# Design review: a minibinder against nuclear transport factor 2

The surface of nuclear transport factor 2 covered by this binder is mostly helical. It takes in the target's N-terminal segment, the helix that follows, and neighboring patches of helix, strand and loop. The binder was a 64-residue miniprotein with two helices. All structures here were computed, and every outcome was a judgment of those predicted interfaces, with nothing measured.

Target sequence: MGDKPIWEQIGSSFIQHYYQLFDNDRTQLDAIYIDASCLMWEGQQFQGKAAIVKKLSSLPFQKIQHSITAQDRQPTPHSCIISMVVGQLKADEDPIMGFHQMFLLKNINDAWVCTNDMFRLALHNFG

Starting binder sequence: SPEEEALAEYIEELEDMIRDTKRNIRRLRAKGGKMSKRDRVNLAFDEELLEQLEEILREARAIQ

Co-folded model of the target and the binder:
Amino acid sequence: MGDKPIWEQIGSSFIQHYYQLFDNDRTQLDAIYIDASCLMWEGQQFQGKAAIVKKLSSLPFQKIQHSITAQDRQPTPHSCIISMVVGQLKADEDPIMGFHQMFLLKNINDAWVCTNDMFRLALHNFG
Amino acid sequence: SPEEEALAEYIEELEDMIRDTKRNIRRLRAKGGKMSKRDRVNLAFDEELLEQLEEILREARAIQ
Repeated sequence: MGDKPIWEQIGSSFIQHYYQLFDNDRTQLDAIYIDASCLMWEGQQFQGKAAIVKKLSSLPFQKIQHSITAQDRQPTPHSCIISMVVGQLKADEDPIMGFHQMFLLKNINDAWVCTNDMFRLALHNFG
Repeated sequence: SPEEEALAEYIEELEDMIRDTKRNIRRLRAKGGKMSKRDRVNLAFDEELLEQLEEILREARAIQ
């Protein structure tokens, strides 16, 4: 059947929305996270939407653009959606860098939010 | 047939999700000028999702 599963469509739409918010005005990401959310950013943990948005807002660049190369998704037994994103980003005039990011998405009070988020630059392990 | 039943169930799930998404959009829009910044972000997402779900439903019905 040529039909997409609904969780696939929700997940892909959310990820597109996430990077649009991030690249345009990442202070708006407080609508994406909740107090129970956890971010792991390059091995450092941030708990709660306030800490997460503070971390993301403090990143040392003025302009950024994400470009998605690939996505993988799975539904979970508890009606969450796992999304794994592989892509490239360009911050200011720096060289383009690869990245991986994994999201756990959950519908809470009629809004899709990210409860778990793990980010790494793709090239850290070559050395 | 099993294929026809699976498609019908898929369409019903789409219709349910679209109905729920429309209900949430109406709730957010009803706030009008009292909409928070968070509400505006959620509304923008739901409006985009609804558009995508309606396209998928149209395609699924064309197969049926």

Each variant was compared with its parent, the best design up to that point. Mutations always refer to the binder.

## The binder's helices against the target's first helix

E48F replaced a glutamate in binder helix 2 whose contacts were unknown, because the starting design could not be placed reliably on the target. The mutation was predicted to stabilize the complex and was carried forward. Phe48 lay against target Ser13 and Gln16, where a broad ring probably covered the helix surface better than a flexible, charged side chain.

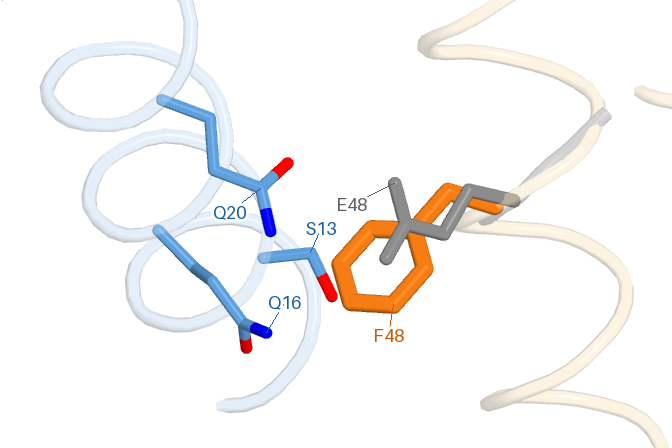
E48F is shown with the old side chain in gray, the new one in orange, and target Ser13, Gln16 and Gln20 in blue. Dashes in these pictures mark polar contacts in a single prediction; some don't hold up in repeat predictions, and the text doesn't count them.

In binder helix 1, M17E exchanged a methionine resting on target Ile6 for glutamate. A large stabilization was predicted, and this variant became the parent. Glu17 still touched Ile6, while binder Asn24 lost a hydrogen bond to the backbone of target Asp110. These contacts did not explain the gain.

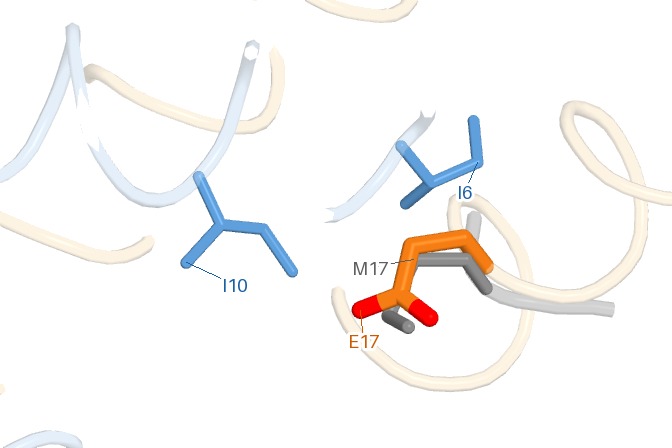
M17E is shown beside target Ile6 and Ile10.

## Helix 2 and the target surface from Ile10 to Ala31

F45D put aspartate in place of a helix 2 phenylalanine that sat against target Ser13, Phe14, His17 and Trp112. It was predicted to destabilize the complex severely. The binder no longer had a dependable placement, plausibly because a short, charged group could neither fill this aromatic site nor shed its water cheaply.

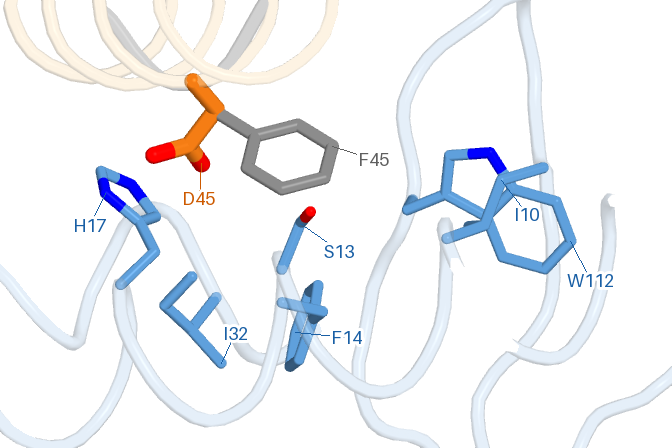
F45D is overlaid on the parent's pose near target Ser13, Phe14, His17 and Trp112.

One turn along, L49T altered the leucine that met target Ile10. The modelled complex was much less stable. Thr49 only grazed target Ser13, although binder Asn24 regained its bond to the target Asp110 backbone and binder Val41 reached target Gln28. Threonine was probably too short and polar to cover Ile10.

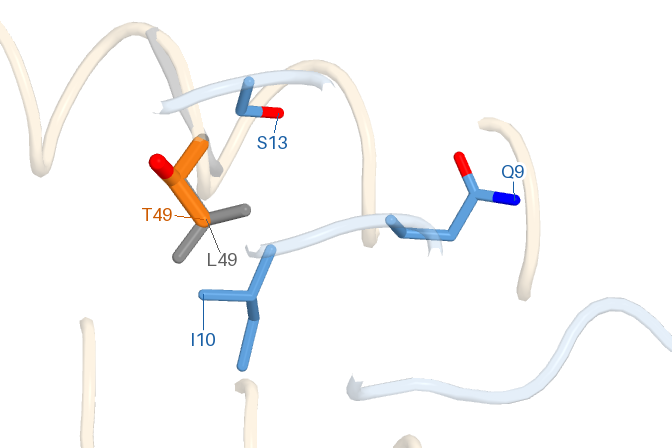
L49T is shown with target Gln9, Ile10 and Ser13.

A6M/V41W/F45K involved both binder helices. Ala6 in helix 1 had brushed target Met1, Val41 in helix 2 had leaned on target Leu21 and Ala31, and Phe45 had occupied the aromatic site. Together the mutations were predicted to destabilize the complex greatly, leaving its arrangement uncertain. Lysine among the rings or crowding by tryptophan could have been responsible, but their effects could not be separated.

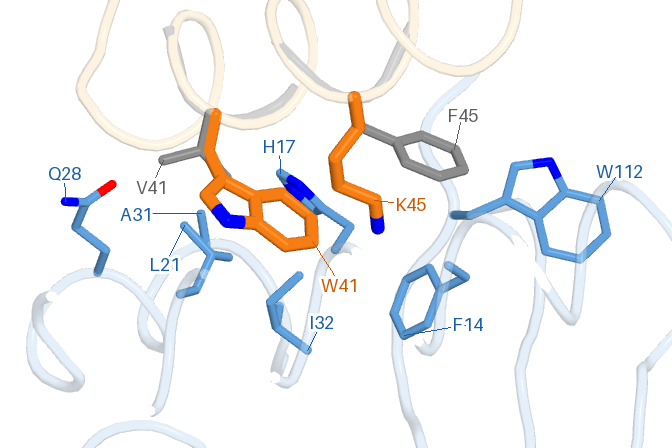
V41W and F45K are overlaid on the parent's pose near target Phe14, His17, Leu21, Ala31 and Trp112.

F45L kept a hydrophobic side chain where the binder's ring had met target Phe14, His17 and Trp112. The prediction was a large loss of stability, with no well-defined binding mode. Hydrophobicity alone therefore seemed insufficient, and the site likely needed the size and flat face of phenylalanine.

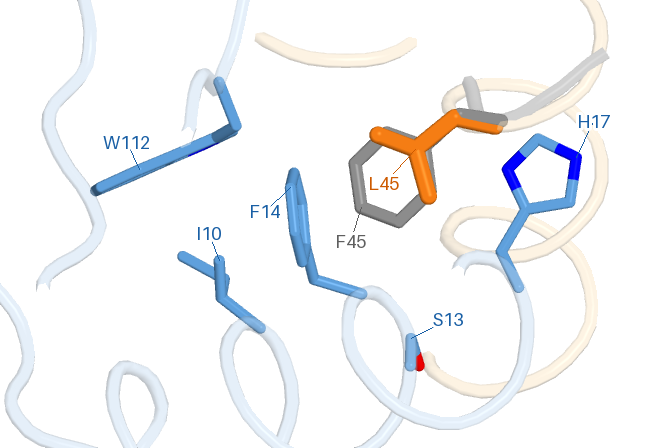
F45L is shown among target Ile10, Ser13, Phe14, His17 and Trp112.

V41A trimmed the binder valine that spanned target Leu21 and Ala31. This was predicted to destabilize the complex sharply. Ala41 made only a glancing contact with Ala31; elsewhere, binder Tyr10 gained target Gly2 and binder Leu53 left target Gln9. Removing the valine's methyl groups probably uncovered a small hydrophobic patch.

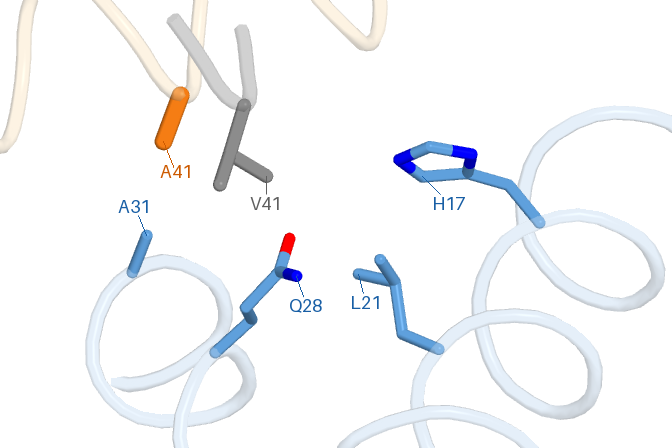
V41A is shown facing target His17, Leu21, Gln28 and Ala31.

L14K/F45Q/L49F replaced Leu14, a helix 1 contact for target Ile6, along with binder Phe45 in the aromatic site and binder Leu49 over target Ile10. Predicted stability fell steeply, and no trustworthy placement emerged. Losing Phe45 may have been enough, so the variant said little about Lys14 or Phe49 individually.

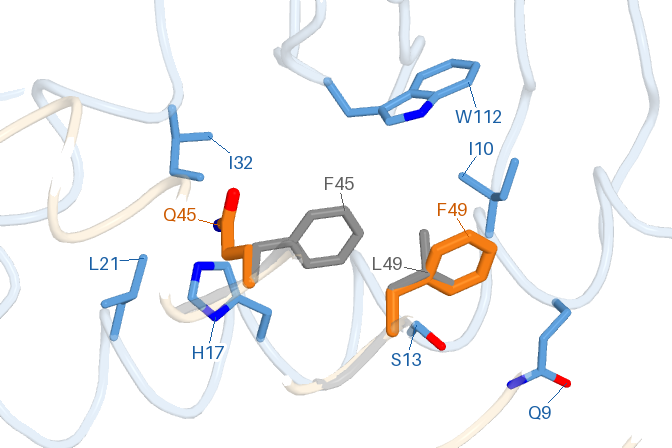
F45Q and L49F are overlaid on the parent's pose near target Gln9, Ile10, Ser13, His17 and Trp112.

F48E restored the starting glutamate where the binder's ring had covered target Ser13 and Gln16. The reversal was predicted to destabilize the complex. Glu48 held no consistent contact, binder Gln52 gained a hydrogen bond to target Ser13, and binder Tyr10 lost target Asp3. The ring's coverage again appeared useful, though less critical than that of Phe45.

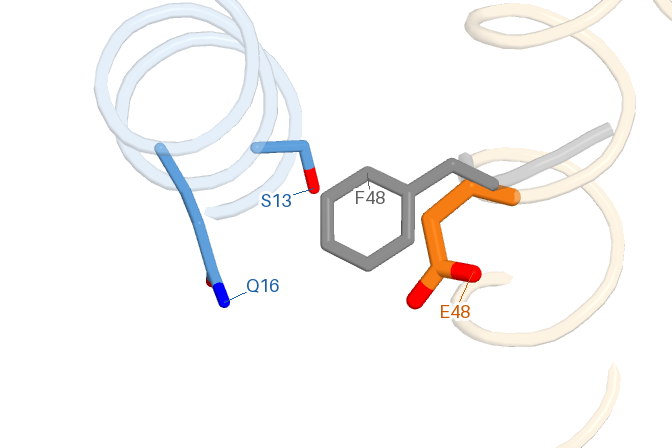
F48E is shown next to target Ser13 and Gln16.

## Both helices around target Ile10 and Trp112

E17M/N24Y/F45T changed binder Glu17 on target Ile6, binder Asn24 in helix 1 beside target Asp110, and binder Phe45 in the aromatic site. A large destabilization was predicted, and the binder's position became unresolved. Methionine at 17 and removal of the ring at 45 had each been unfavorable already, so no effect could be assigned to Tyr24.

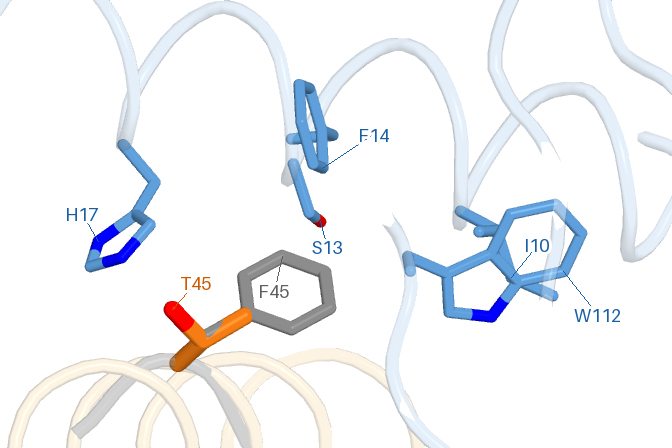
F45T is overlaid on the parent's pose with target Ile10, Ser13, Phe14, His17 and Trp112.

E17Y/A44L/I56L replaced the same glutamate on target Ile6 and two helix 2 residues: Ala44, which had skimmed target His17, and Ile56, which had touched target Gln9. The combination was predicted to stabilize the complex and became the parent. Binder Tyr17 covered target Ile6 and Ile10 and formed a hydrogen bond with target Trp112. Leu44 settled against target His17, Leu56 reached target Lys4 as well as Gln9, and binder Asn24 bonded to the target Asp110 backbone. Each new side chain plausibly improved the fit, but none could be given sole credit.

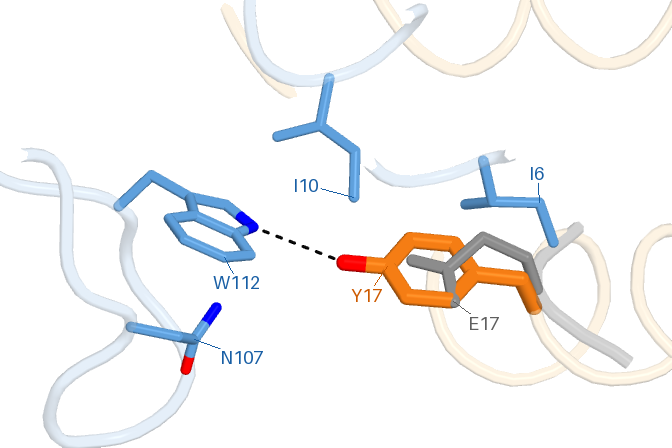
E17Y is shown with target Ile6, Ile10, Asn107 and Trp112.

F45T, now on its own, removed the binder ring lying against target Ser13, Phe14, His17 and Trp112. The computed complex was far less stable and lacked a reliable geometry. A small, polar threonine apparently could not fill the site, even with the parent's added contacts around it.

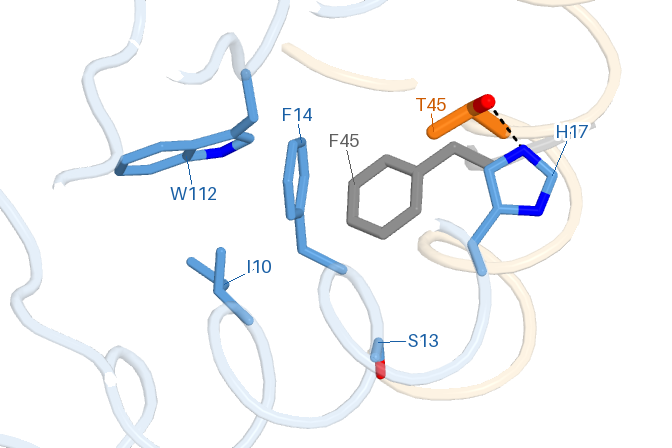
F45T is shown among target Ile10, Ser13, Phe14, His17 and Trp112.

Y17L substituted leucine for the binder tyrosine that linked target Ile6, Ile10 and Trp112. It was predicted to destabilize the complex. Leu17 kept only Ile10, while binder Tyr10 picked up target Ile6 and binder Leu53 lost target Gln9. Tyrosine's reach and polar tip may both have mattered.

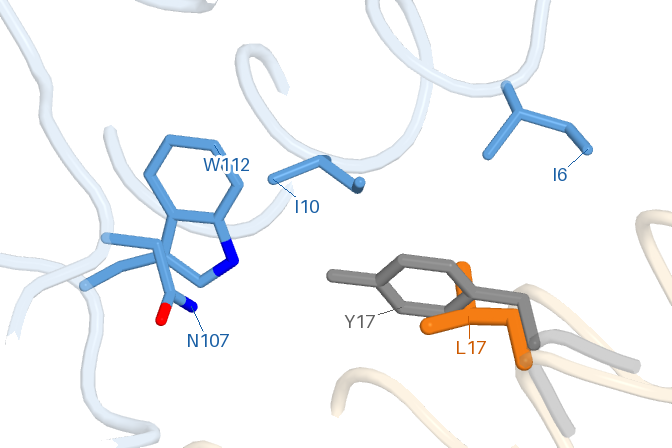
Y17L is shown beside target Ile6, Ile10, Asn107 and Trp112.

L49A shortened the helix 2 leucine, which in this parent rested on target Gln9 and Ile10. Modelled stability dropped a long way. Ala49 scarcely reached target Ile10 and Ser13. Taken with L49T, this suggested that the position needed enough nonpolar length to bridge the gap to the target helix.

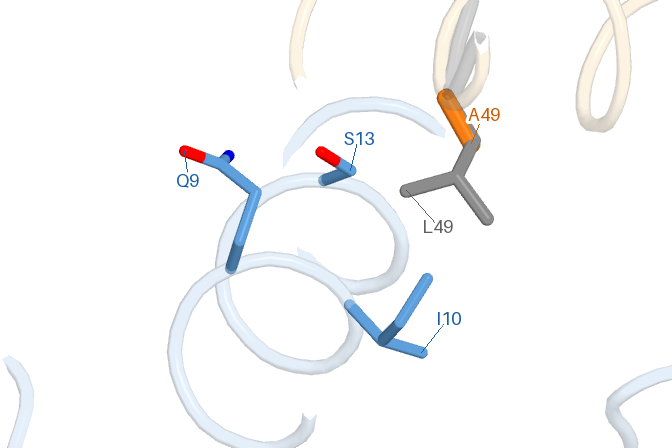
L49A is shown facing target Gln9, Ile10 and Ser13.

## The target's Asp110 loop

N24Y replaced the helix 1 asparagine that was hydrogen-bonded to the backbone of target Asp110. Predicted stability was essentially unchanged, and the parent was retained. Tyr24 lay on target Asp110 and Ala111, and binder Arg27 bonded to the backbone of target Asn109, but binder Tyr17 lost its bond to target Trp112. Binder Tyr10 also traded target Asp3 and Lys4 for Met1 and Ile6. The gains and losses may have cancelled.

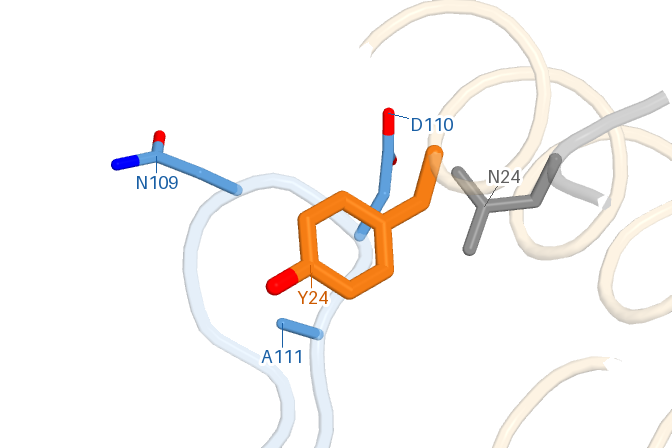
N24Y is shown with target Asn109, Asp110 and Ala111.

## The target's helical face

L7Y/V41E/L49D changed a helix 1 leucine with no persistent target contact, binder Val41 on target Leu21 and Ala31, and binder Leu49 on target Gln9 and Ile10. The set was predicted to destabilize the complex heavily, and the binder could not be positioned with confidence. Carboxylates facing hydrophobic patches were the likely cause, although none of these mutations was tested alone.

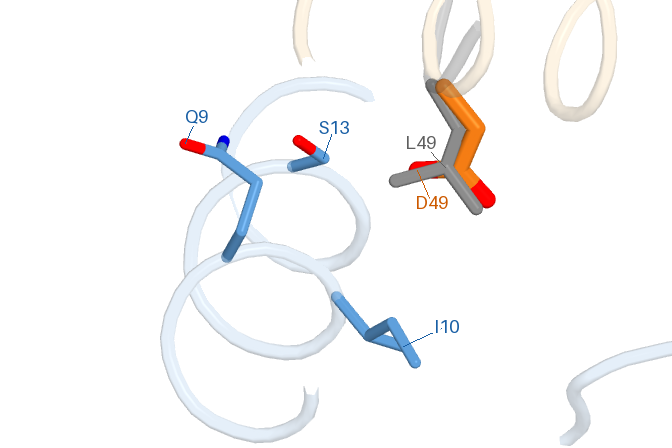
L49D is overlaid on the parent's pose near target Gln9, Ile10 and Ser13.

Y17W enlarged the binder ring that covered target Ile6 and Ile10 and bonded to target Trp112. The prediction was a less stable complex. Trp17 touched the same residues without the hydrogen bond, and binder Tyr10 gained target Ile6. Extra bulk seemed a poor substitute for a well-placed hydroxyl, though N24Y had suggested that losing this bond could be offset.

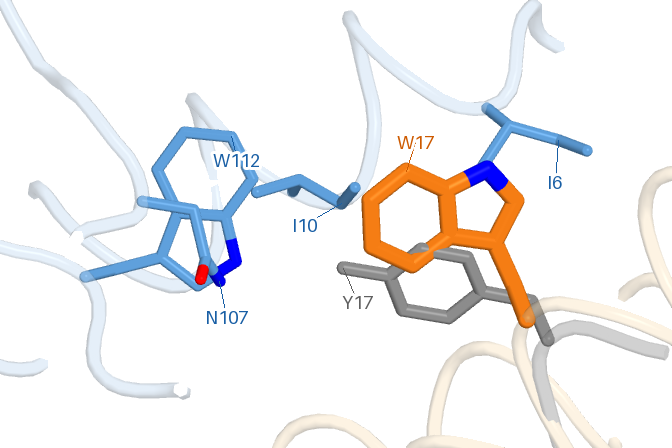
Y17W is shown with target Ile6, Ile10, Asn107 and Trp112.

## The whole interface

The best design overall carried M17Y/A44L/E48F/I56L relative to the start. It was predicted to form a far more stable complex, with a confidently modelled interface.

Final binder sequence: SPEEEALAEYIEELEDYIRDTKRNIRRLRAKGGKMSKRDRVNLLFDEFLLEQLEELLREARAIQ

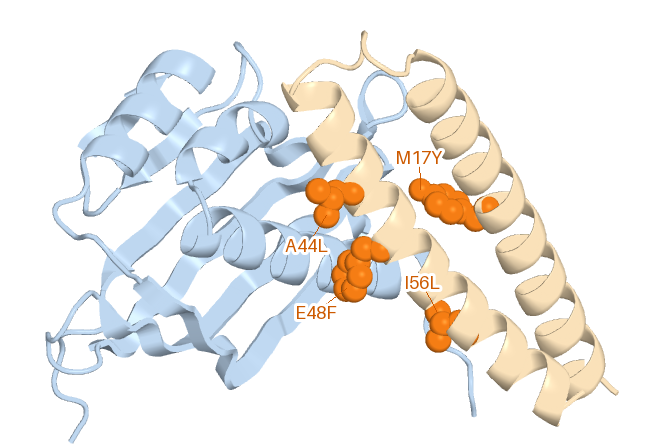
The final complex is shown with the target in pale blue, the binder in pale orange, and side chains that differ from the start as orange spheres.

The predictions favored a hydrophobic stripe along binder helix 2: phenylalanine at 45 against target Phe14, His17 and Trp112, valine at 41 on target Leu21 and Ala31, and leucine at 49 on target Gln9 and Ile10. Another phenylalanine at 48 extended the stripe over target Ser13 and Gln16. On helix 1, position 17 did better with tyrosine than with leucine or tryptophan, and with glutamate than with methionine, which hinted at a preference for a polar tip. Leucines at 44 and 56 were supported only in combination with Tyr17, and position 24 accepted asparagine or tyrosine.

At the edges, binder Tyr10 bonded to the backbone of target Lys4, and binder Arg38 to that of target Asp30, Ala31 and Tyr33, despite the like charge of target Lys49 nearby. Neither binder residue was mutated, so their importance remained untested.

Above all, the predictions argued against replacing binder Phe45, even with leucine, and against shrinking Val41 or Leu49. They also disfavored charge along the stripe, directly at 45 and 48, and at 41 and 49 only as part of a combined variant.